Shaping an antibody against a PqqD family protein

A tyrosine at the end of a helix, with acidic residues just before it and a short loop just after, marks this site on a PqqD family protein from an unclassified Rathayibacter. The binder is an antibody Fv with a heavy chain (HC) and a light chain (LC), each numbered sequentially. Every structure and effect here is a computed prediction, and no binding was measured.

Target: MTTVDPGALDHAVWARSDQLAFVEDDTEAVLLDLLSPFPVPLVLKGTAHAIWRRLEHPSTTVEILAGLADEYGVPREVLEEDVLSFLLQLSTADVVHRLPSR

Starting design: VH: QVQLQQPGAELVKPGASVKLSCKASGYSYFLDLMNWVKQRPGQGLEWIGNVLRGYGYPNYNEKFKNKATLTVDTSSSTAYMQLSSLTSDDSAFYYCVRTDHMGRFYWGQGTLVTVSA VL: EIVMTQAAPSVPVTPGESVSISCRSSKSVKDSDGNNVLNWFLQRPGQSPQLLIYRASNRASGVPDRFSGSGSETAFTLRTSRVEAEDVGVYYCMQNLQGRWTFGSGTKLELK

In silico complex, binder last:
């Protein structure tokens, strides 16, 4: 019998980096890493911007997925792979951080 | 700026099918819904359904699930609605309406479908 | 299934007067984030609907500040002060909770 593994990062808590300055409008956020020795503006559009907006307060992977799934009227599994991929990309870019253990 | 291009009119016979297109331009977002809305002349607005861009996941108003088929071609940024088994009750303006990830609405100019023998 | 009710099919007004248009939903339109996903559109003759108000009270870009929206959960009001000739048309409320839409039947604003 095949089992389905639960999401490994479901309970990971994501938060916006507090080292950023940003401005935001209806379509995008423009971020600047204040601690970077080579500060280049990072522009968040589309899905990345949508995820950024979900992180106004620290949120778990499950909470982010539930909010997006509810907003767009789709099952969580439709979005899961892409949302997690973008969270990890944003973490690599130091835009969001996974908070220390809970 | 997002612009939606719809053909102006379609003349079709009863019992046939028609496939309406809605091409998006200036549009780069993935978490967007493409909605379809019916409006008979002089009457109100009815939501038909939508498709989540990039995923092809449709939602239908139950009233239309046996009438309309909603699809998207992500490579051309074009959404489609096929209406089947056409009757005079299907004669209406049909709008495509994009909802962006900020909750804004962008309306096409509509396609007038006329079902006539 | 959320039914949107606009009790008044038309509202006659004199230019310069204030007018309120009501909309009620059969269920709460509050999403999991606490936002009321209730929108107001104006459809002028021969045109596509134009967004006026989103999330119950937020004016869309380019909409005159004489338009305002209020209400929560199941009861909502669109108000316009100092009605102008360009305000003539049909006003629709619409909820889009969970990406599913329901329109009210519309309220036509007519100049006396």
């Amino acid at each position: 019998m095949t089992t389905v593994d639960p999401g490994a990062l479901d309970h990971a808590v994501w938060a916006r980096s507090d080292q950023l300055a940003f401005v935001e409008d209806d379509t995008e956020a423009v971020l600047l890493d204040l601690l970077s020795p080579f500060p280049v503006p990072l522009v968040l559009k589309g899905t990345a911007h949508a995820i950024w907006r979900r992180l106004e307060h620290p949120s778990t992977t499950v909470e982010i997925l539930a909010g997006l799934a509810d907003e767009y009227g789709v099952p969580r599994e439709v979005l899961e792979e892409d949302v997690l991929s973008f969270l990890l990309q944003l973490s690599t870019a130091d835009v969001v951080h996974r908070l220390p253990s809970r | 700026q997002v612009q939606l291009q719809q053909p102006g009119a379609e003349l079709v016979k009863p019992g046939a099918s028609v496939k309406l297109s809605c091409k998006a331009s200036g549009y780069s977002y993935f978490l967007d819904l493409m909605n379809w809305v019916k409006q008979r002349p002089g009457q109100g607005l009815e939501w038909i359904g939508n498709v989540l861009r990039g995923y092809g996941y449709p939602n239908y108003n139950e009233k239309f699930k046996n009438k309309a088929t909603l699809t998207v071609d992500t490579s051309s940024s074009t959404a489609y609605m096929q209406l089947s088994s056409l009757t005079s009750d299907d004669s209406a303006f049909y709008y495509c309406v994009r909802t962006d990830h900020m909750g804004r609405f962008y309306w096409g100019q509509g396609t007038l479908v006329t079902v006539s023998a | 299934e959320i039914v949107m009710t606009q009790a008044a099919p038309s509202v006659p007004v004199t230019p310069g007067e204030s007018v309120s248009i009501s909309c009620r939903s059969s269920k709460s339109v509050k999403d999991s984030d606490g936002n009321n996903v209730l929108n107001w559109f104006l459809q002028r003759p021969g045109q596509s609907p134009q967004l006026l108000i989103y999330r119950a009270s937020n004016r869309a870009s380019g909409v005159p500040d004489r338009f305002s929206g209020s209400g929560s959960e199941t009861a909502f009001t669109l108000r316009t002060s100092r009605v102008e000739a360009e305000d003539v048309g049909v006003y629709y409320c619409m909820q889009n909770l969970q990406g599913r839409w329901t329109f009210g039947s519309g309220t036509k604003l007519e100049l006396k």

At the outset, HC L31 and L33 lie against that tyrosine, target Y72. HC Y55 and Y57 cover a hydrophobic stretch from target V74 to L79, HC R104 pairs with target D26, and LC S32 and Q98 hydrogen-bond to target D70. Each step mutates the reference, the best design so far, and is compared with it.

Can HC L31M with LC Q98W be regarded as beneficial? Result: no, the pair is predicted to be detrimental. HC L31 touches target T47 and Y72, while LC Q98 hydrogen-bonds to target D70. Bulky tryptophan may not preserve that bond, but the variant has no reliable pose to show which mutation is responsible.

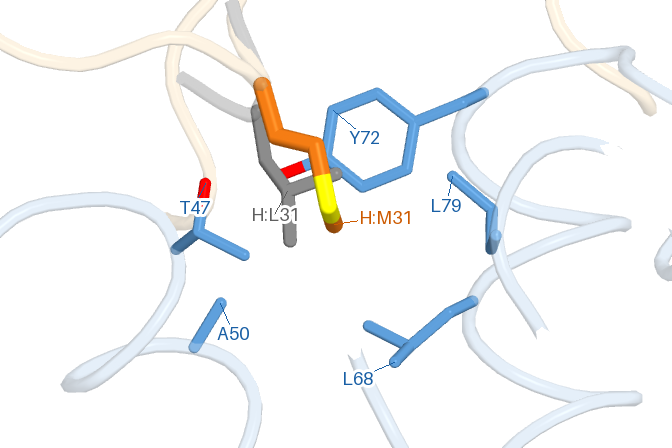
HC L31M near target T47 and Y72, with the old side chain gray, the new one orange and target residues blue. The close-ups each come from a single predicted structure, whose polar contacts are dashed; the description keeps to bonds found in a majority of the models.

Which tag fits HC L31R with HC H101Y: better, worse or tie? Result: worse, by a large predicted margin. Arginine brings charge to leucine's place beside target Y72, and tyrosine replaces a histidine that hydrogen-bonds to target H49. Either could be disruptive, and the model cannot place the variant confidently.

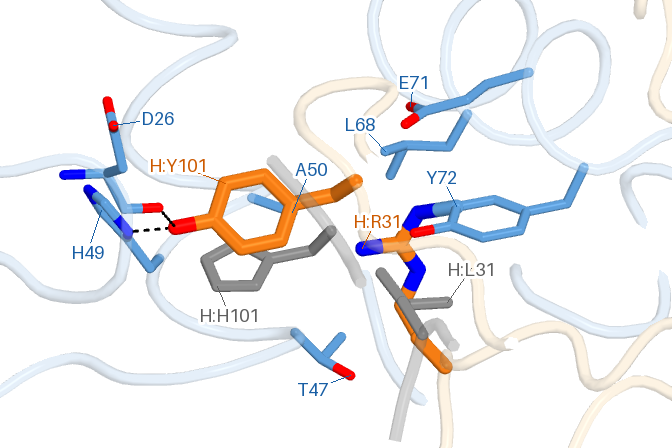
HC L31R and H101Y near target D26, T47, H49 and Y72.

Does HC L31M with HC Y55G compromise binding? Result: yes, predicted binding is severely compromised. HC Y55 rests against target V78 and L79 and hydrogen-bonds to D82. Glycine can supply neither ring nor hydroxyl, a plausible cause, though the mutation is not tested alone and the pose is uncertain.

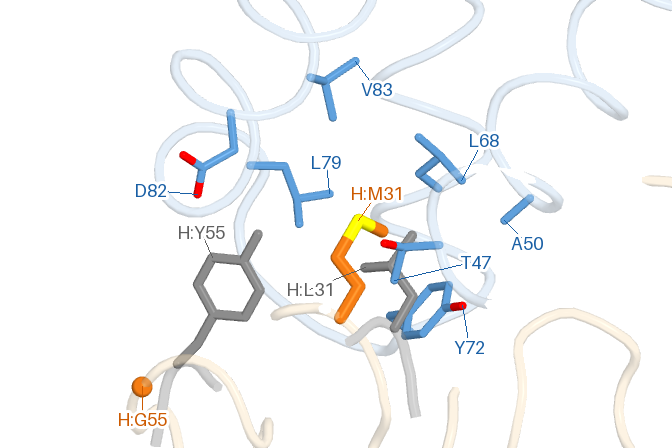
HC L31M and Y55G near target Y72, L79 and D82.

With HC L31M and LC G99A, does the binder still hold on as well? Result: yes, and it is predicted to hold better. The flexible methionine keeps target T47 and Y72 and also reaches G46 and A50, although leucine's backbone hydrogen bond to Y72 goes. LC A99 meets target Y72, where glycine only grazed D70 and E71. Elsewhere, HC Y55 gains a hydrogen bond to target T47, and HC H101 leaves target H49 and A50.

Both mutations enter the reference, with no way to divide the credit. Methionine is evidently tolerable here, which suggests that its partners contributed to the earlier losses.

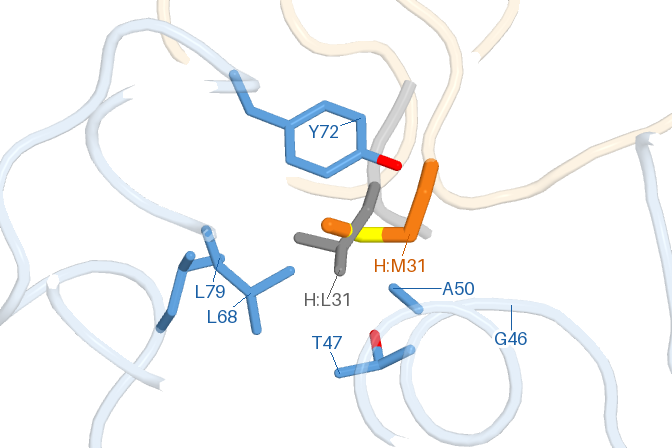
HC L31M near target G46, T47, A50 and Y72.

Is binding diminished by HC D100R? Result: no, the prediction is that it is enhanced. In CDR-H3, the aspartate sits close to another negative charge, target D26. Arginine turns that likely repulsion into a salt bridge and also touches target T27. This apparently outweighs the loss of the hydrogen bond from LC S32 to target D70, and R100 joins the reference.

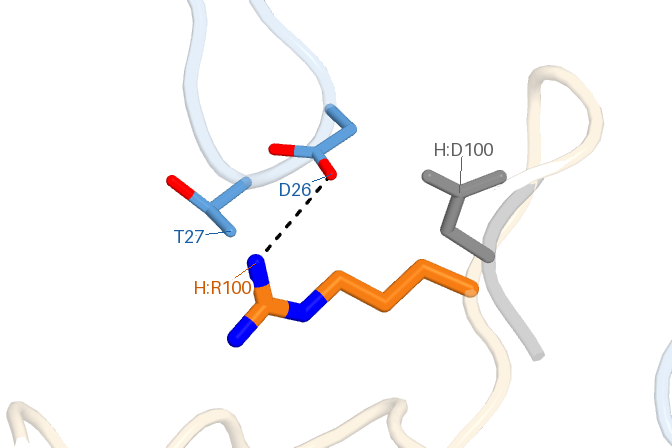
HC D100R beside target D26 and T27.

Would HC L33H with LC S32Y make binding worse or better? Result: better, with a large predicted gain. Histidine keeps leucine's contact with target Y72 and adds a hydrogen bond to its backbone. In CDR-L1, serine barely reached target D70, whereas tyrosine lies along A66, G67 and D70, with a backbone hydrogen bond to D70. Small helix residues probably leave room for a flat ring. LC A99 loses its contact with target Y72. Both mutations are carried forward, and either or both may account for the gain.

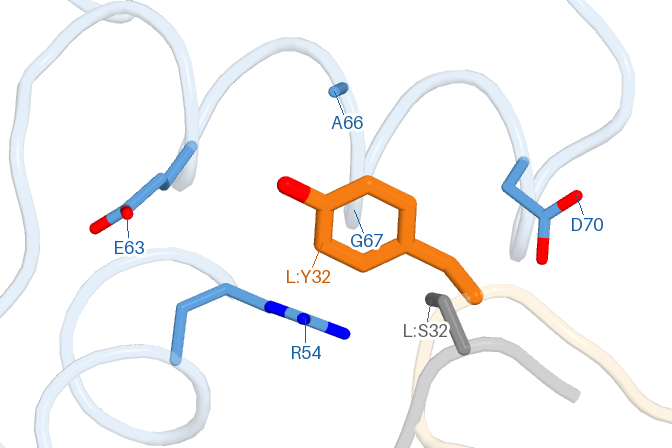
LC S32Y beside target A66, G67 and D70.

Can HC H33Y with LC Y32M be considered beneficial? Result: no, it is computed to be highly detrimental. HC Y33 retains histidine's contacts with target Y72, but LC M32 loses target G67 and the backbone hydrogen bond to D70. HC N59 also loses its bond to the backbone of target G73. The missing LC ring is a suspect, as is the extra bulk at HC 33.

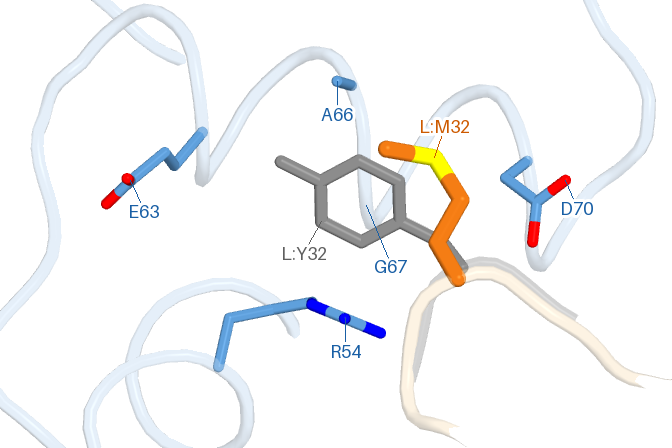
LC Y32M beside target A66, G67 and D70.

How would you tag HC Y55D with LC Y32R: better, worse or tie? Result: far worse in the prediction. Both rings give way to charges. Aspartate would face the hydrophobic target V78 and L79 and the negative D82, while arginine may fit poorly over target A66 and G67. Without a dependable pose, these remain inferences.

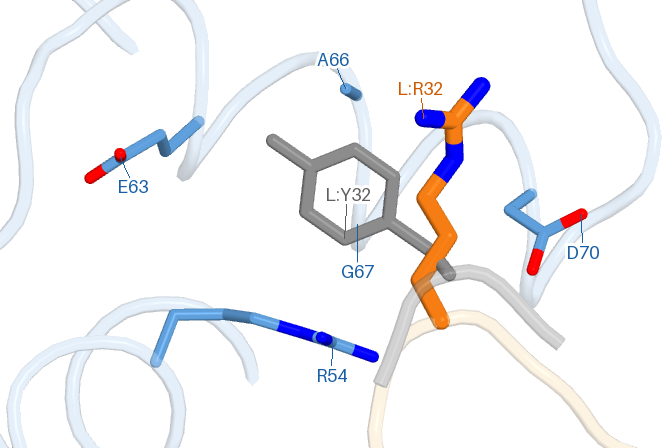
LC Y32R near target R54, A66, G67 and D70.

Can you tell whether HC R100K compromises binding? Result: yes, modelled binding is compromised. Lysine keeps the salt bridge to target D26 and the contact with T27, so the local contacts do not explain the drop. HC Y29 loses its packing against target H49, hinting that arginine's broader tip may help position neighbouring loops.

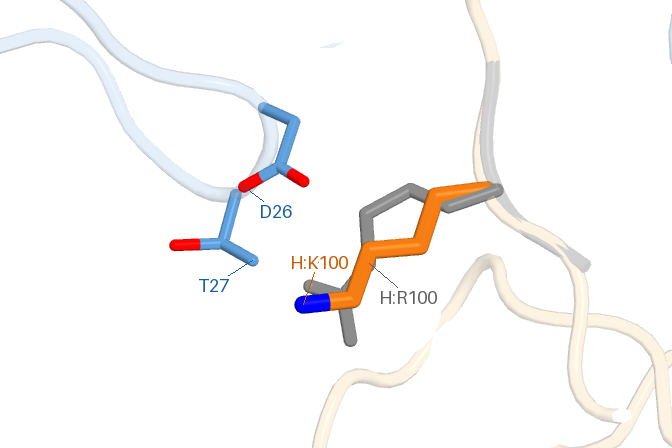
HC R100K beside target D26 and T27.

Does the HC Y57R variant hold onto the target as well as before? Result: no, it is expected to hold on far less well. This CDR-H2 tyrosine covers target V74, P75 and V78, a nonpolar patch that offers arginine no charge partner. That mismatch is the likely reason, although no trustworthy pose emerges.

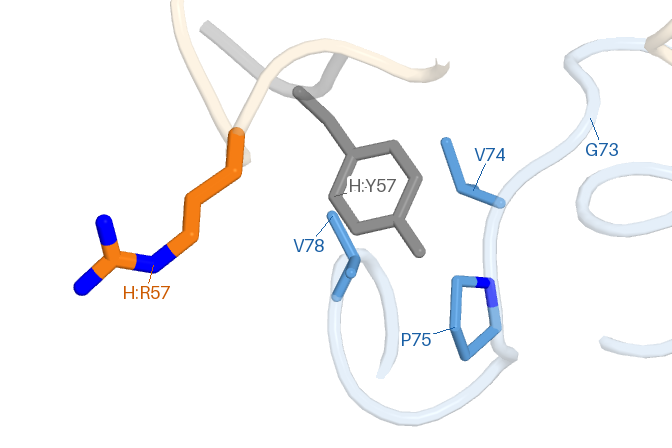
HC Y57R laid onto the earlier design's pose, near target V74, P75 and V78.

Is binding diminished in the HC H33V variant? Result: yes, predicted binding is greatly diminished. Short, branched valine cannot make histidine's side-chain hydrogen bond to the backbone of target Y72, and may not reach its ring. The pose is unresolved, but this single mutation shows that the position matters.

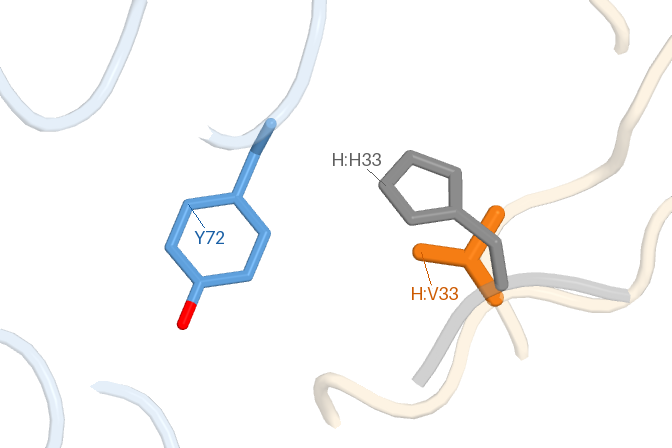
HC H33V laid onto the earlier design's pose, beside target Y72.

Hypothetically, would HC Y29I with LC Y32L make binding worse or better? Result: much worse, the model predicts. HC Y29 touches target T27 and hydrogen-bonds to H49, while LC Y32 covers the helix around target G67. Neither aliphatic replacement keeps a steady contact. The pose shifts, and HC R100 loses its salt bridge to target D26, suggesting that one or both rings help seat the antibody.

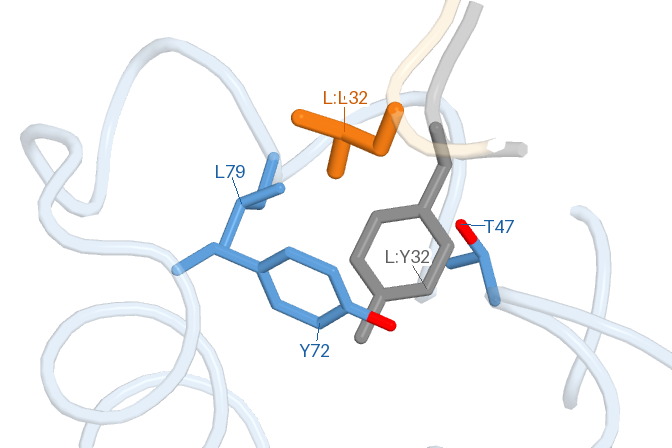
LC Y32L with the old binder laid onto the new pose, showing target T47, Y72 and L79.

Can LC D31N be regarded as beneficial for engaging the target? Result: no, it is predicted to be inconsequential. Asparagine removes a negative charge near target D70 but only brushes that residue. Unlike the arginine at HC 100, it forms no salt bridge, which may explain the difference. The reference keeps LC D31.

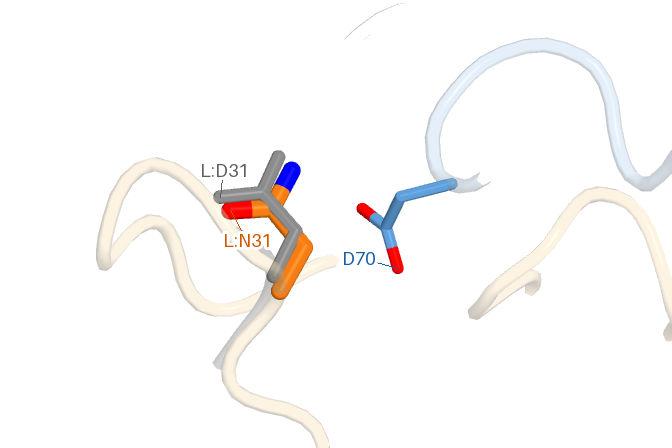
LC D31N beside target D70.

Is HC Y29I with HC R100N best tagged better, worse or tie? Result: worse, and the computed loss is large. Isoleucine still touches target T27 but loses H49. Asparagine trades the salt bridge to target D26 for a neutral hydrogen bond and gives up T27. Both changes plausibly weaken the grip on this side of the site.

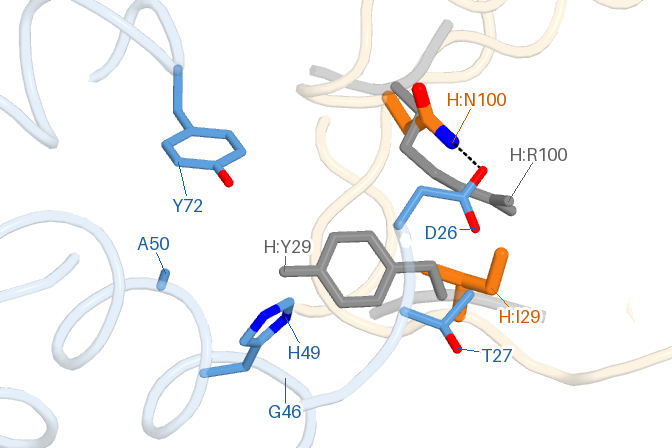
HC Y29I and R100N near target D26, T27 and H49.

Does LC Y32W compromise binding? Result: no, predicted binding is intact and about the same. Tryptophan preserves the contacts with target A66, G67 and D70, including the backbone hydrogen bond. A flat aromatic face thus seems to matter more than tyrosine's hydroxyl. The reference retains tyrosine.

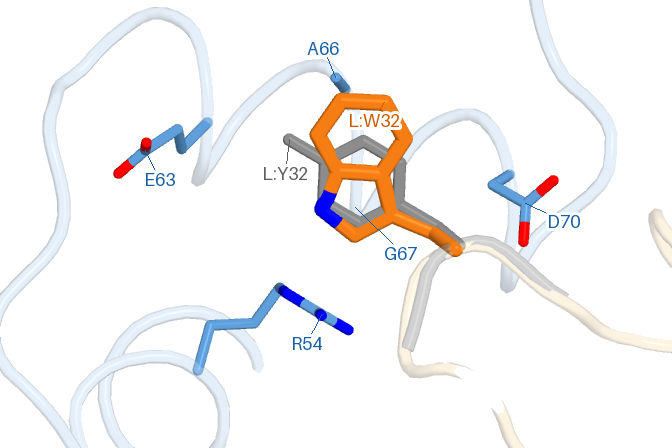
LC Y32W beside target A66, G67 and D70.

With HC L52Y and HC R100T, does the binder hold on as well as before? Result: no, its predicted hold is far weaker. HC L52 nestles against target Y72, where a larger ring might crowd the interface, and threonine cannot form a salt bridge with target D26. The model finds no convincing pose, and the two effects cannot be separated.

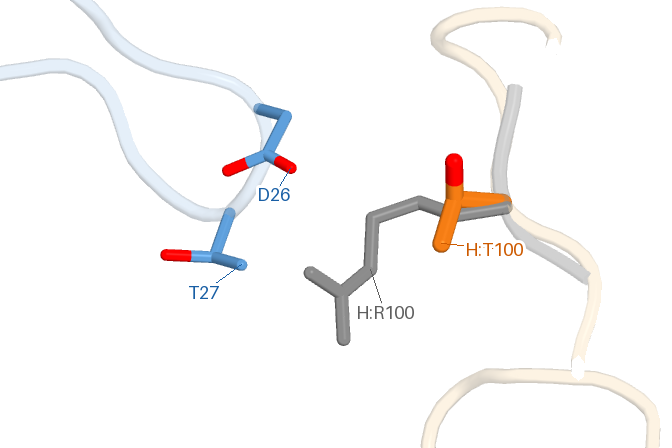
HC R100T laid onto the earlier design's pose, near target D26 and T27.

Is binding diminished by HC Y29N with HC H101T? Result: yes, sharply, according to the prediction. HC Y29 engages target T27 and H49, while HC H101 now touches target R53 and hydrogen-bonds to the backbone of D26. The smaller replacements may fall short of these partners, though the variant's placement is too uncertain to confirm it.

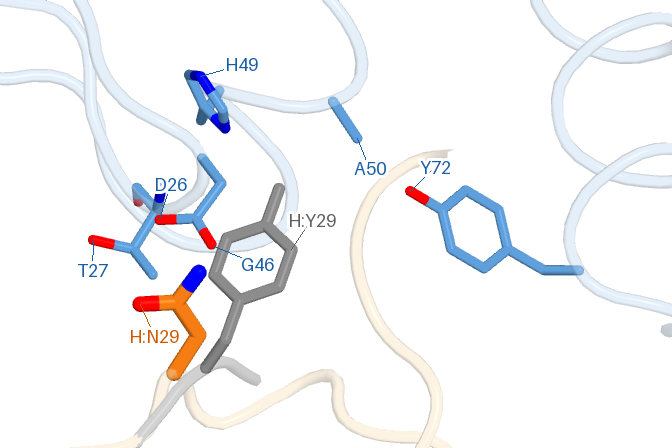
HC Y29N and H101T laid onto the earlier design's pose, near target D26, T27 and H49.

The best design overall is the reference from step six, carrying HC L31M, L33H and D100R with LC S32Y and G99A. It is predicted to bind far better than the start, with a confidently modelled interface.

Final design: VH: QVQLQQPGAELVKPGASVKLSCKASGYSYFMDHMNWVKQRPGQGLEWIGNVLRGYGYPNYNEKFKNKATLTVDTSSSTAYMQLSSLTSDDSAFYYCVRTRHMGRFYWGQGTLVTVSA VL: EIVMTQAAPSVPVTPGESVSISCRSSKSVKDYDGNNVLNWFLQRPGQSPQLLIYRASNRASGVPDRFSGSGSETAFTLRTSRVEAEDVGVYYCMQNLQARWTFGSGTKLELK

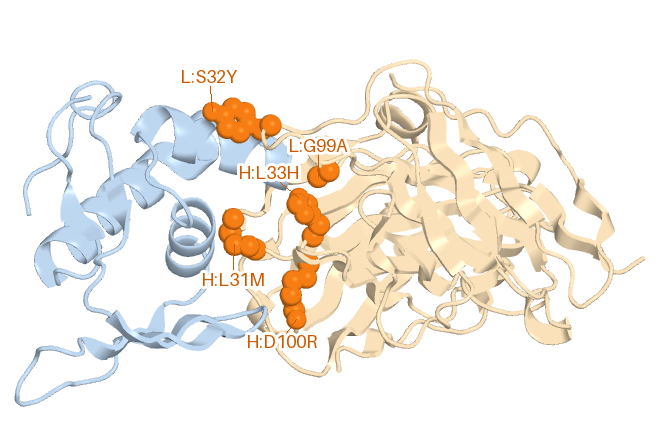
The final complex, with the target pale blue, the binder pale orange and side chains that differ from the start as orange spheres.

What does this target want? Around target Y72, the predictions favor nonpolar side chains at HC 31 and 52, plus a histidine at HC 33 that bonds to the target backbone. They favor keeping HC Y55 and Y57 over the stretch from target V74 to D82, and tyrosine or tryptophan at LC 32 over target A66, G67 and D70. Target D26 is best met by arginine at HC 100, alongside HC R104. HC Y29 and H101 appear worth keeping, though they are only changed in pairs with other mutations.

The predictions argue against arginine at HC 57, valine at HC 33, and aspartate or even lysine at HC 100. Every variant that swaps an interface tyrosine for a nonaromatic residue fares far worse, while neutralizing LC D31 brings no clear gain.